The target is the bacterial sulfurtransferase complex subunit TusB: MLHIVNKSATERSSLESCLRMATKGSAVLLIEDAVYAATNGNAAAAKIQAAAADLKIYALGPDLAARGMAGRVLDGVNVVDYGGFVDLVAEHSNCQSWL

The starting binder is a nanobody, numbered sequentially along its chain: QVQLQESGGGLVQAGESLRLSCAASGGTSDLYLMGWFRQAPGKEREFVASILWSDGSTYAMDFVKGRFTISRDNSKNTLYLQMNSLKPEDTAVYYCAAITERPGYPGYEIYLYWGQGTQVTVSS

A model of the two together, with the target as the first chain:
């Protein structure tokens, strides 16, 4: 199952709900302002790193770069380009988005 | 629902150019991303280039930089791929893809749409 999160750390209830509800082996794709959670120094970093043990965590590279965060990505987070975004959506029969 | 129609493919000689078009129709107000993929016989589909619909920013893979240019006509919801200096290894079916993003219950609705593909054949 693919989970897509687009809200920033100030809307961390969506990310926390996603991480709580996601089953082991699910993919989580962070896009837009949600990519901040995948960076060093963000308050959500510990939760993301803990979740990476059970979940495949992805962050959209163009969104990281647009926010000046390309060099700050946490270990265990997989950075994908727009092609990888499309491939994730295509490969998963069920997608859940989180506001 | 978005419908995608590719055109502009054909048979050309190495070094020549083609321009592909992809017309989007239907629920196009929610377009988030449009892009081009290609699939050569016996190979996996690979990403070529994309445009983010909100600001028109483009991204292209290194293997086509300097030869292919992605562009759009926002007023017609049409995506283009200008392919210059074509090589036999560019031979593939080229697919247009679109992602829409719309608020829904309980969150966003994200949908992926594909065109039927257009054949590009580059002979040596």
């Amino acid at each position: 199952m693919l989970h897509i999160v687009n809200k920033s750390a100030t809307e961390r209830s969506s990310l926390e709900s996603c991480l709580r509800m996601a089953t082991k082996g699910s993919a989580v794709l962070l896009i837009e302002d949600a990519v901040y959670a995948a960076t060093n120094g963000n308050a959500a970093a510990a939760k993301i790193q803990a979740a990476a043990a059970d979940l495949k965590i992805y962050a959209l590279g163009p969104d990281l770069a647009a926010r000046g965060m390309a060099g700050r990505v946490l270990d265990g987070v997989n950075v994908v380009d727009y092609g990888g975004f499309v491939d994730l959506v295509a490969e998963h029969s069920n997608c859940q988005s989180w506001l | 629902q978005v419908q995608l129609q590719e055109s502009g493919g054909g048979l050309v000689q190495a070094g020549e150019s083609l321009r592909l078009s992809c017309a989007a129709s239907g629920g196009t107000s929610d377009l988030y991303l449009m892009g081009w993929f290609r699939q050569a016989p016996g190979k996996e589909r690979e990403f070529v280039a994309s445009i983010l619909w909100s600001d028109g920013s483009t991204y292209a893979m290194d293997f086509v930089k300097g030869r292919f240019t992605i562009s759009r006509d926002n007023s017609k919801n049409t995506l283009y791929l200008q392919m210059n200096s074509l090589k036999p290894e560019d031979t593939a079916v080229y697919y247009c893809a679109a992602i829409t993003e719309r608020p829904g219950y309980p969150g966003y609705e994200i949908y992926l749409y594909w065109g039927q593909g257009t054949q590009v054949t580059v002979s040596s």

The site centers on a helical stretch of TusB containing Tyr82, Phe85, Val86, Val89 and Ala90, with strand residues such as Ile4 and Ser97 nearby. The binder meets it with its three CDR loops and its framework. All structures and outcomes here are computed predictions, not measurements.

## Variant 1

Predicted binding with p.Gly107Glu/p.Tyr111Lys improves, and both CDR3 edits are kept. Gly107 grazes target Ser97 and Leu99, Glu107 grazes only Leu99, and position 111 stays clear of TusB. Elsewhere, binder Tyr105 settles against target Leu99 and binder Ile110 against Phe85, so the benefit may be indirect.

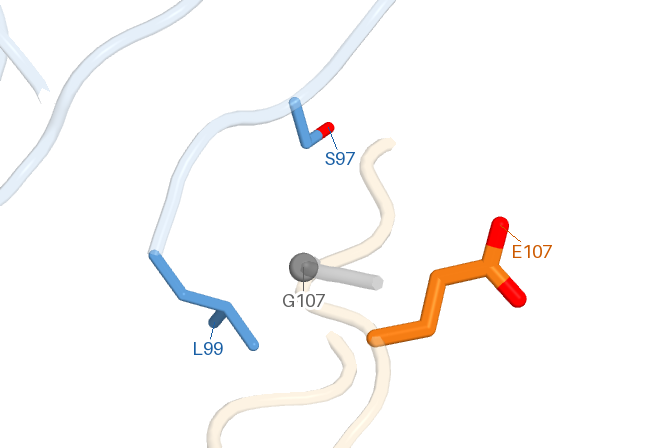
p.Gly107Glu near target Ser97 and Leu99, with old side chains gray, new ones orange and target residues blue. Only one of the repeated predictions is pictured each time, with dashes for its possible hydrogen bonds; some don't hold up in repeat predictions, and the text doesn't count them.

## Variant 2

Relative to the best design so far, p.Ile99Tyr/p.Gly104Pro is predicted to strongly disfavor complex formation. No reliable pose emerges. In CDR3, Ile99 rests on target Phe85 and Val86, while Gly104 skims target Leu99. Tyrosine may be too bulky, or proline may constrain the loop.

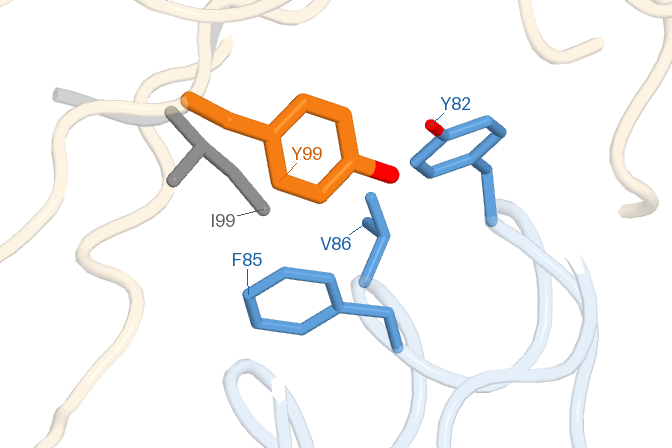
p.Ile99Tyr, overlaid on the earlier pose, with target Tyr82, Phe85 and Val86.

## Variant 3

Modelled binding after p.Leu33Tyr/p.Leu52Ser/p.Gly104Glu is worse than that of the best design so far. In CDR1, Tyr33 keeps leucine's contact with target Tyr82, reaches Phe85 and hydrogen-bonds to Asp63. However, shortening CDR2's Leu52 gives up its Tyr82 contact, and Glu104 and Tyr105 both leave target Leu99. The lost nonpolar contact may outweigh the additions.

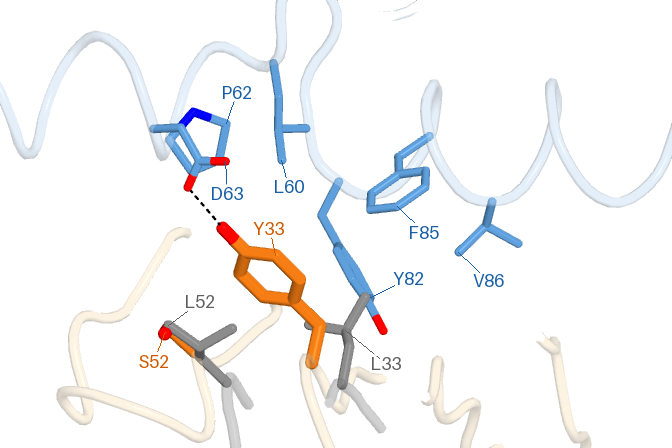
p.Leu33Tyr/p.Leu52Ser with target Asp63, Tyr82 and Phe85.

## Variant 4

The computed binding call for p.Tyr108Phe/p.Glu109Ser/p.Leu112Phe is a large loss, with no dependable placement of the binder. Before these CDR3 edits, Tyr108 lies against target Asn6, Ser97 and Leu99, Glu109 brushes Ser97, and Leu112 fits against Val86, Val89 and Ala90. A ring at 112 may crowd that helix, though no edit is isolated.

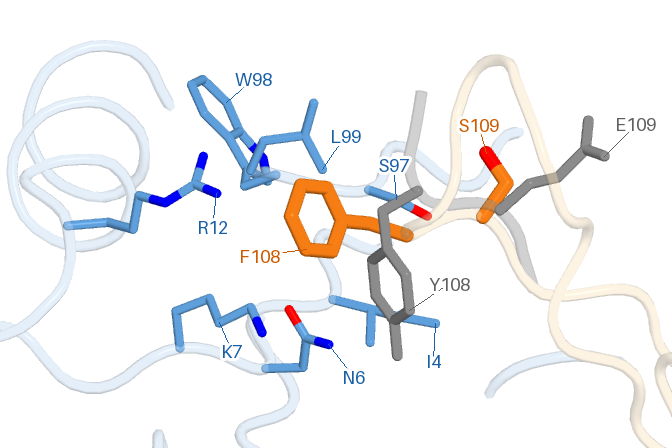
p.Tyr108Phe/p.Glu109Ser, overlaid on the earlier pose, with target Asn6, Ser97 and Leu99.

## Variant 5

The p.Pro106Gly variant is set against the best design so far, and its predicted binding is about the same. Glycine gives up this CDR3 proline's faint touch on target Leu99. Binder Ile110 trades Phe85 for Val89, and binder Leu52 and Tyr105 lose their contacts. The proline seems dispensable, but the edit is not adopted here.

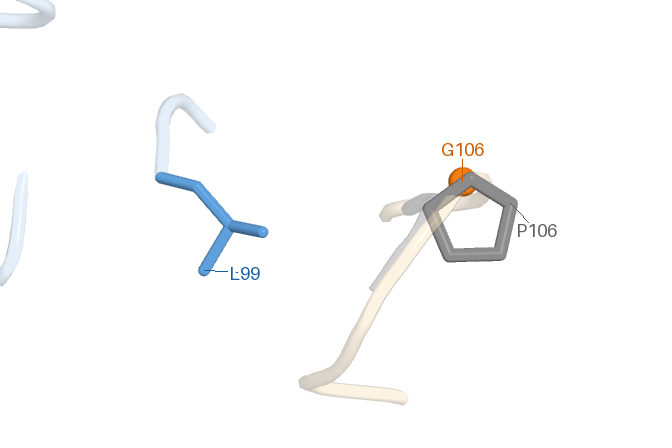
p.Pro106Gly beside target Leu99.

## Variant 6

Predicted binding with p.Tyr32His/p.Leu33Lys/p.Tyr105Trp worsens sharply, leaving the pose uncertain. The original residues cover target Phe85, Tyr82 and Leu99, respectively. More polar CDR1 side chains probably suit the aromatic surface poorly, although the larger CDR3 ring could also contribute.

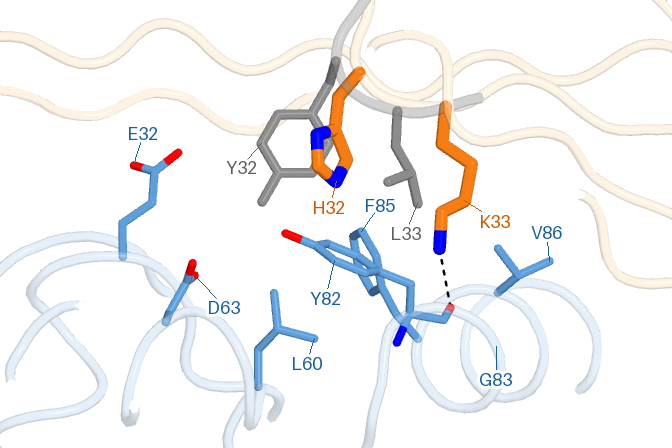
p.Tyr32His/p.Leu33Lys with target Tyr82 and Phe85.

## Variant 7

Relative to the best design so far, p.Tyr59Trp seems to leave modelled complex formation essentially unaffected. The larger CDR2 ring retains target Tyr82 and reaches Pro62, while binder Ile110 loses Phe85. Either aromatic appears to serve here, and tyrosine stays.

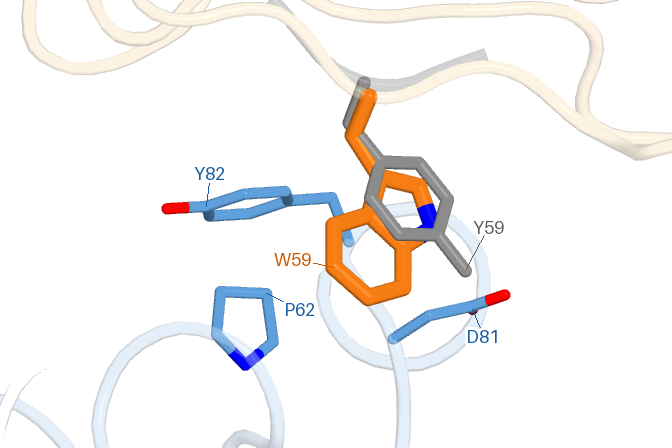
p.Tyr59Trp with target Pro62, Asp81 and Tyr82.

## Variant 8

Predicted binding after p.Glu101Gln is on par with that of the best design so far. CDR3's Glu101 sits near the like charge of target Glu32, whereas neutral glutamine lightly touches Asn6, Ile31 and Ser97. Other contacts reshuffle, including a new backbone hydrogen bond between binder Tyr108 and target Ser97. Removing the charge is evidently not enough, and the edit is dropped.

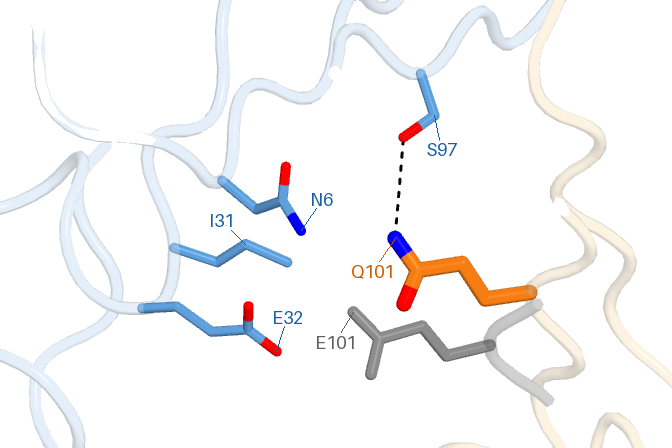
p.Glu101Gln with target Asn6, Ile31, Glu32 and Ser97.

## Variant 9

The computed binding call for p.Ile99Leu is a gain. Leucine keeps isoleucine's contacts with target Phe85 and Val86 and extends to Val89. Branching one carbon farther from the backbone probably lets it fit this hydrophobic helix face better without adding bulk. The edit is carried forward.

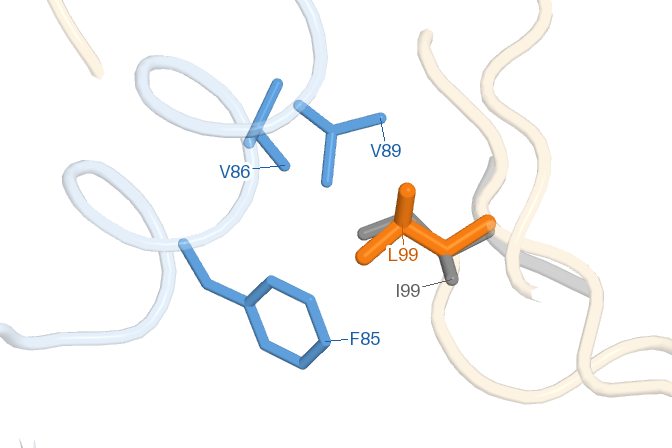
p.Ile99Leu with target Phe85, Val86 and Val89.

## Variant 10

The p.Thr100Val/p.Glu101Leu/p.Pro106Gly variant is set against the best design so far, and its predicted binding is superior. All three edits are kept.

Leu101 replaces the acid near target Glu32 and nestles against target Phe85 and Leu99. Position 100 stays off the target, and Gly106 again loses proline's faint touch. Binder Arg45 regains its starting salt bridge to Asp87, and Ile110 moves from Phe85 to Val89 and Cys95, while binder Leu99 loses Val86 and Tyr108 loses Asn6. Since Gln101 and Gly106 each change little alone, leucine's nonpolar contact is a plausible cause, though Val100 may help.

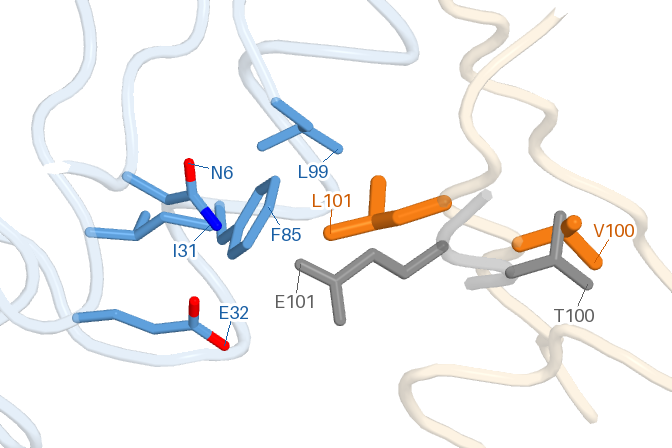
p.Thr100Val/p.Glu101Leu with target Glu32, Phe85 and Leu99.

## Variant 11

Predicted binding with p.Leu101Arg/p.Tyr108Glu/p.Leu112Asp worsens greatly. The pose shifts, and Arg101 trades target Phe85 and Leu99 for a salt bridge with Glu32. Where Tyr108 no longer has a lasting contact, glutamate hydrogen-bonds to Asn6 and, backbone to backbone, to Ile4. Asp112 loses Val86 and puts a charge against Val89 and Ala90. The new polar bonds apparently cannot repay the loss of both leucines.

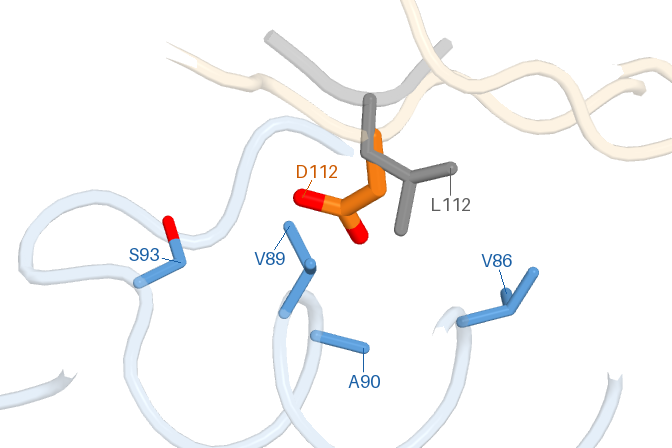
p.Leu112Asp with target Val86, Val89 and Ala90.

## Variant 12

Relative to the best design so far, p.Leu33Trp/p.Tyr59His/p.Leu112Gln is expected to strongly disfavor complex formation. The model finds no convincing arrangement. Leu33 and Tyr59 normally share target Tyr82, and Leu112 covers Val86, Val89 and Ala90. Extra bulk at 33 or added polarity at 59 or 112 could be responsible.

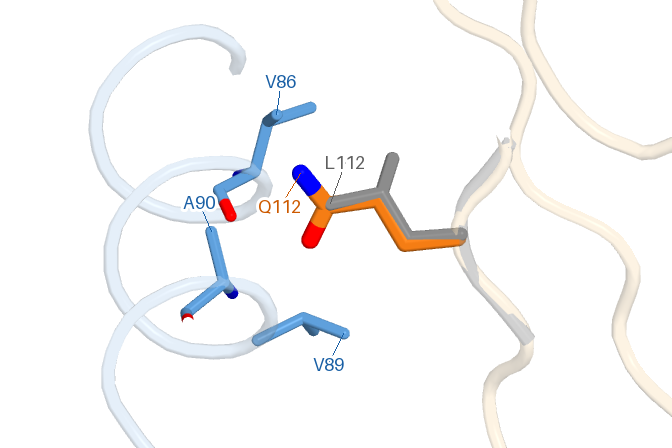
p.Leu112Gln, overlaid on the earlier pose, with target Val86, Val89 and Ala90.

## Variant 13

Modelled binding after p.Leu99Asp/p.Tyr108Phe is far worse than that of the best design so far, with no trustworthy pose. Tyr108 has no persistent contact to lose, whereas binder Leu99 lies against target Phe85 and Val89. Aspartate is the likelier cause, since burying a charge against nonpolar residues is costly.

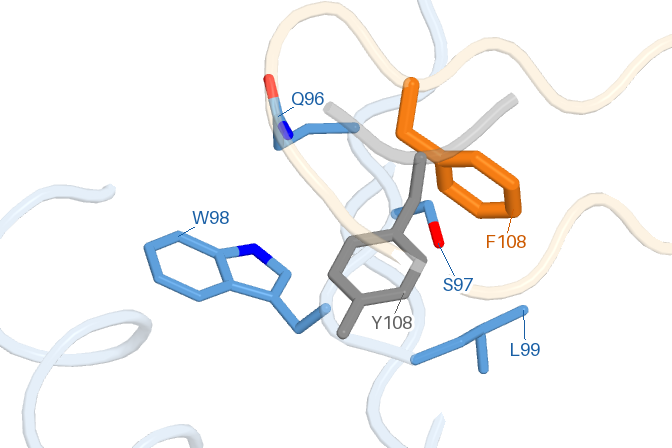
p.Tyr108Phe, overlaid on the earlier pose, with target Ser97, Trp98 and Leu99.

## Variant 14

The computed binding call for p.Tyr32Ser/p.Ser50Ile/p.Tyr59Pro is a large loss. In CDR2, Ile50 presses on target Tyr82, which serine only grazes, but framework Phe47 loses that contact. Ser32 lets go of Phe85, and Pro59 keeps Tyr82 without tyrosine's reach to Pro62 and Asp81. Removing both rings probably leaves too much surface uncovered.

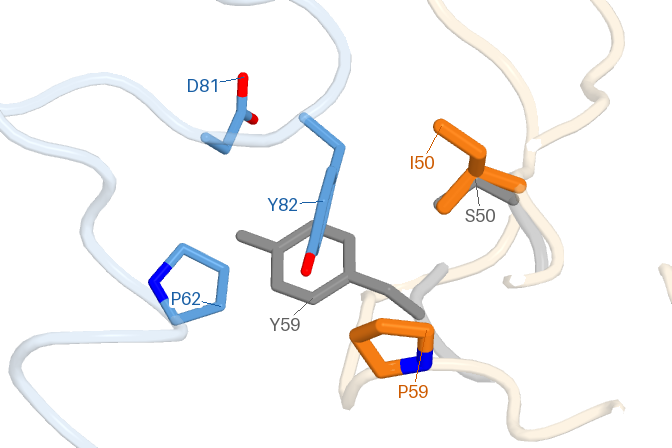
p.Ser50Ile/p.Tyr59Pro with target Pro62, Asp81 and Tyr82.

## Variant 15

The p.Leu101Glu/p.Tyr108Lys/p.Ile110Leu variant is set against the best design so far, and its predicted binding is inferior. Glu101 abandons target Phe85 and Leu99, and Lys108 only skims Ser97 and Leu99. Leu110 meets Phe85 and forms a backbone hydrogen bond to Ser97, but lacks isoleucine's contacts with Ile4, Val89 and Cys95. Weaker nonpolar coverage may explain the decline.

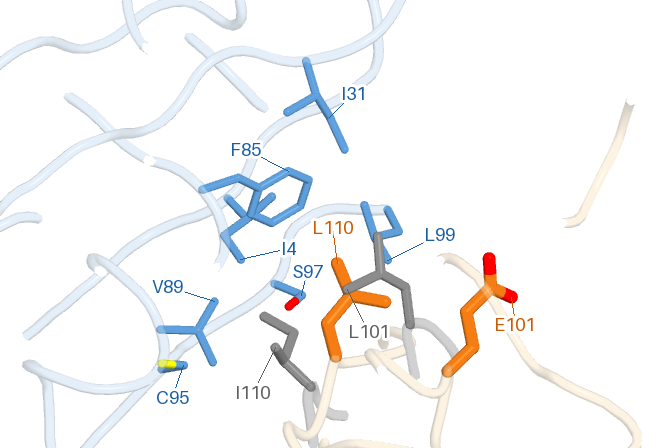
p.Leu101Glu/p.Ile110Leu with target Ile4, Phe85, Val89, Cys95, Ser97 and Leu99.

## Variant 16

Predicted binding with p.Ser50Ile/p.Tyr59Asn/p.Tyr108Leu worsens markedly. Ile50 again meets target Tyr82 as Phe47 loses it, and Asn59 keeps Tyr82 but misses Pro62 and Asp81. Leu108 merely brushes Ser97, and binder Leu101 loses target Leu99. As in variant 14, crowding by Ile50 cannot be separated from the missing ring at 59.

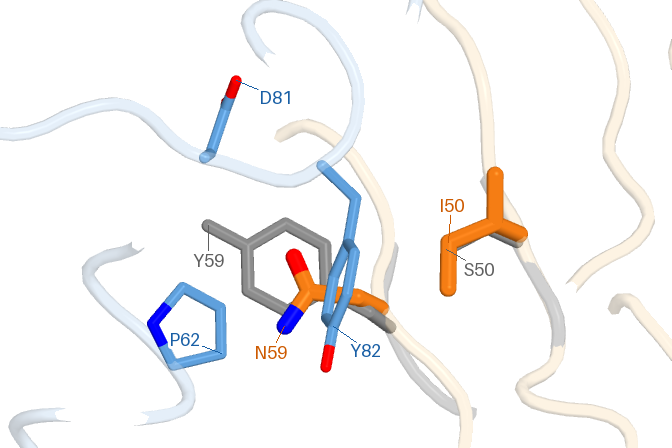
p.Ser50Ile/p.Tyr59Asn with target Pro62, Asp81 and Tyr82.

## What TusB wants from a binder

The best design overall is variant 10, which carries p.Ile99Leu/p.Thr100Val/p.Glu101Leu/p.Pro106Gly/p.Gly107Glu/p.Tyr111Lys. It has a confidently modelled interface and far better predicted binding than the start.

Its sequence is: QVQLQESGGGLVQAGESLRLSCAASGGTSDLYLMGWFRQAPGKEREFVASILWSDGSTYAMDFVKGRFTISRDNSKNTLYLQMNSLKPEDTAVYYCAALVLRPGYGEYEIKLYWGQGTQVTVSS

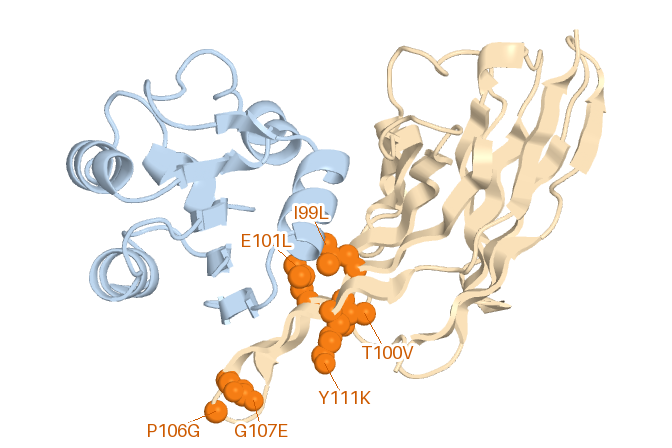
The final complex, with TusB pale blue, the binder pale orange and side chains that differ from the start as orange spheres.

The predictions favor medium-sized aliphatic side chains in CDR3. Binder Leu99 covers target Phe85 and Val89, Leu101 covers Phe85 and the target's own Leu99, Ile110 spans Ile4, Val89, Cys95 and Ser97, and Leu112 covers Val86, Val89 and Ala90.

They also favor keeping the surrounding contacts: binder Tyr32 on Phe85, and Leu33, Phe47 and an aromatic at 59 around Tyr82. Framework Phe37 and Trp114 rest on Val86, and Arg45 pairs with Asp87, though the framework is never varied.

The predictions disfavor variants with charges at binder positions 99, 101 or 112, bulky rings at 99 or 112, or Ile50 combined with a nonaromatic residue at 59. These all involve several edits at once, so individual blame is uncertain. Across them, new hydrogen bonds and salt bridges do not appear to make up for lost hydrophobic fit.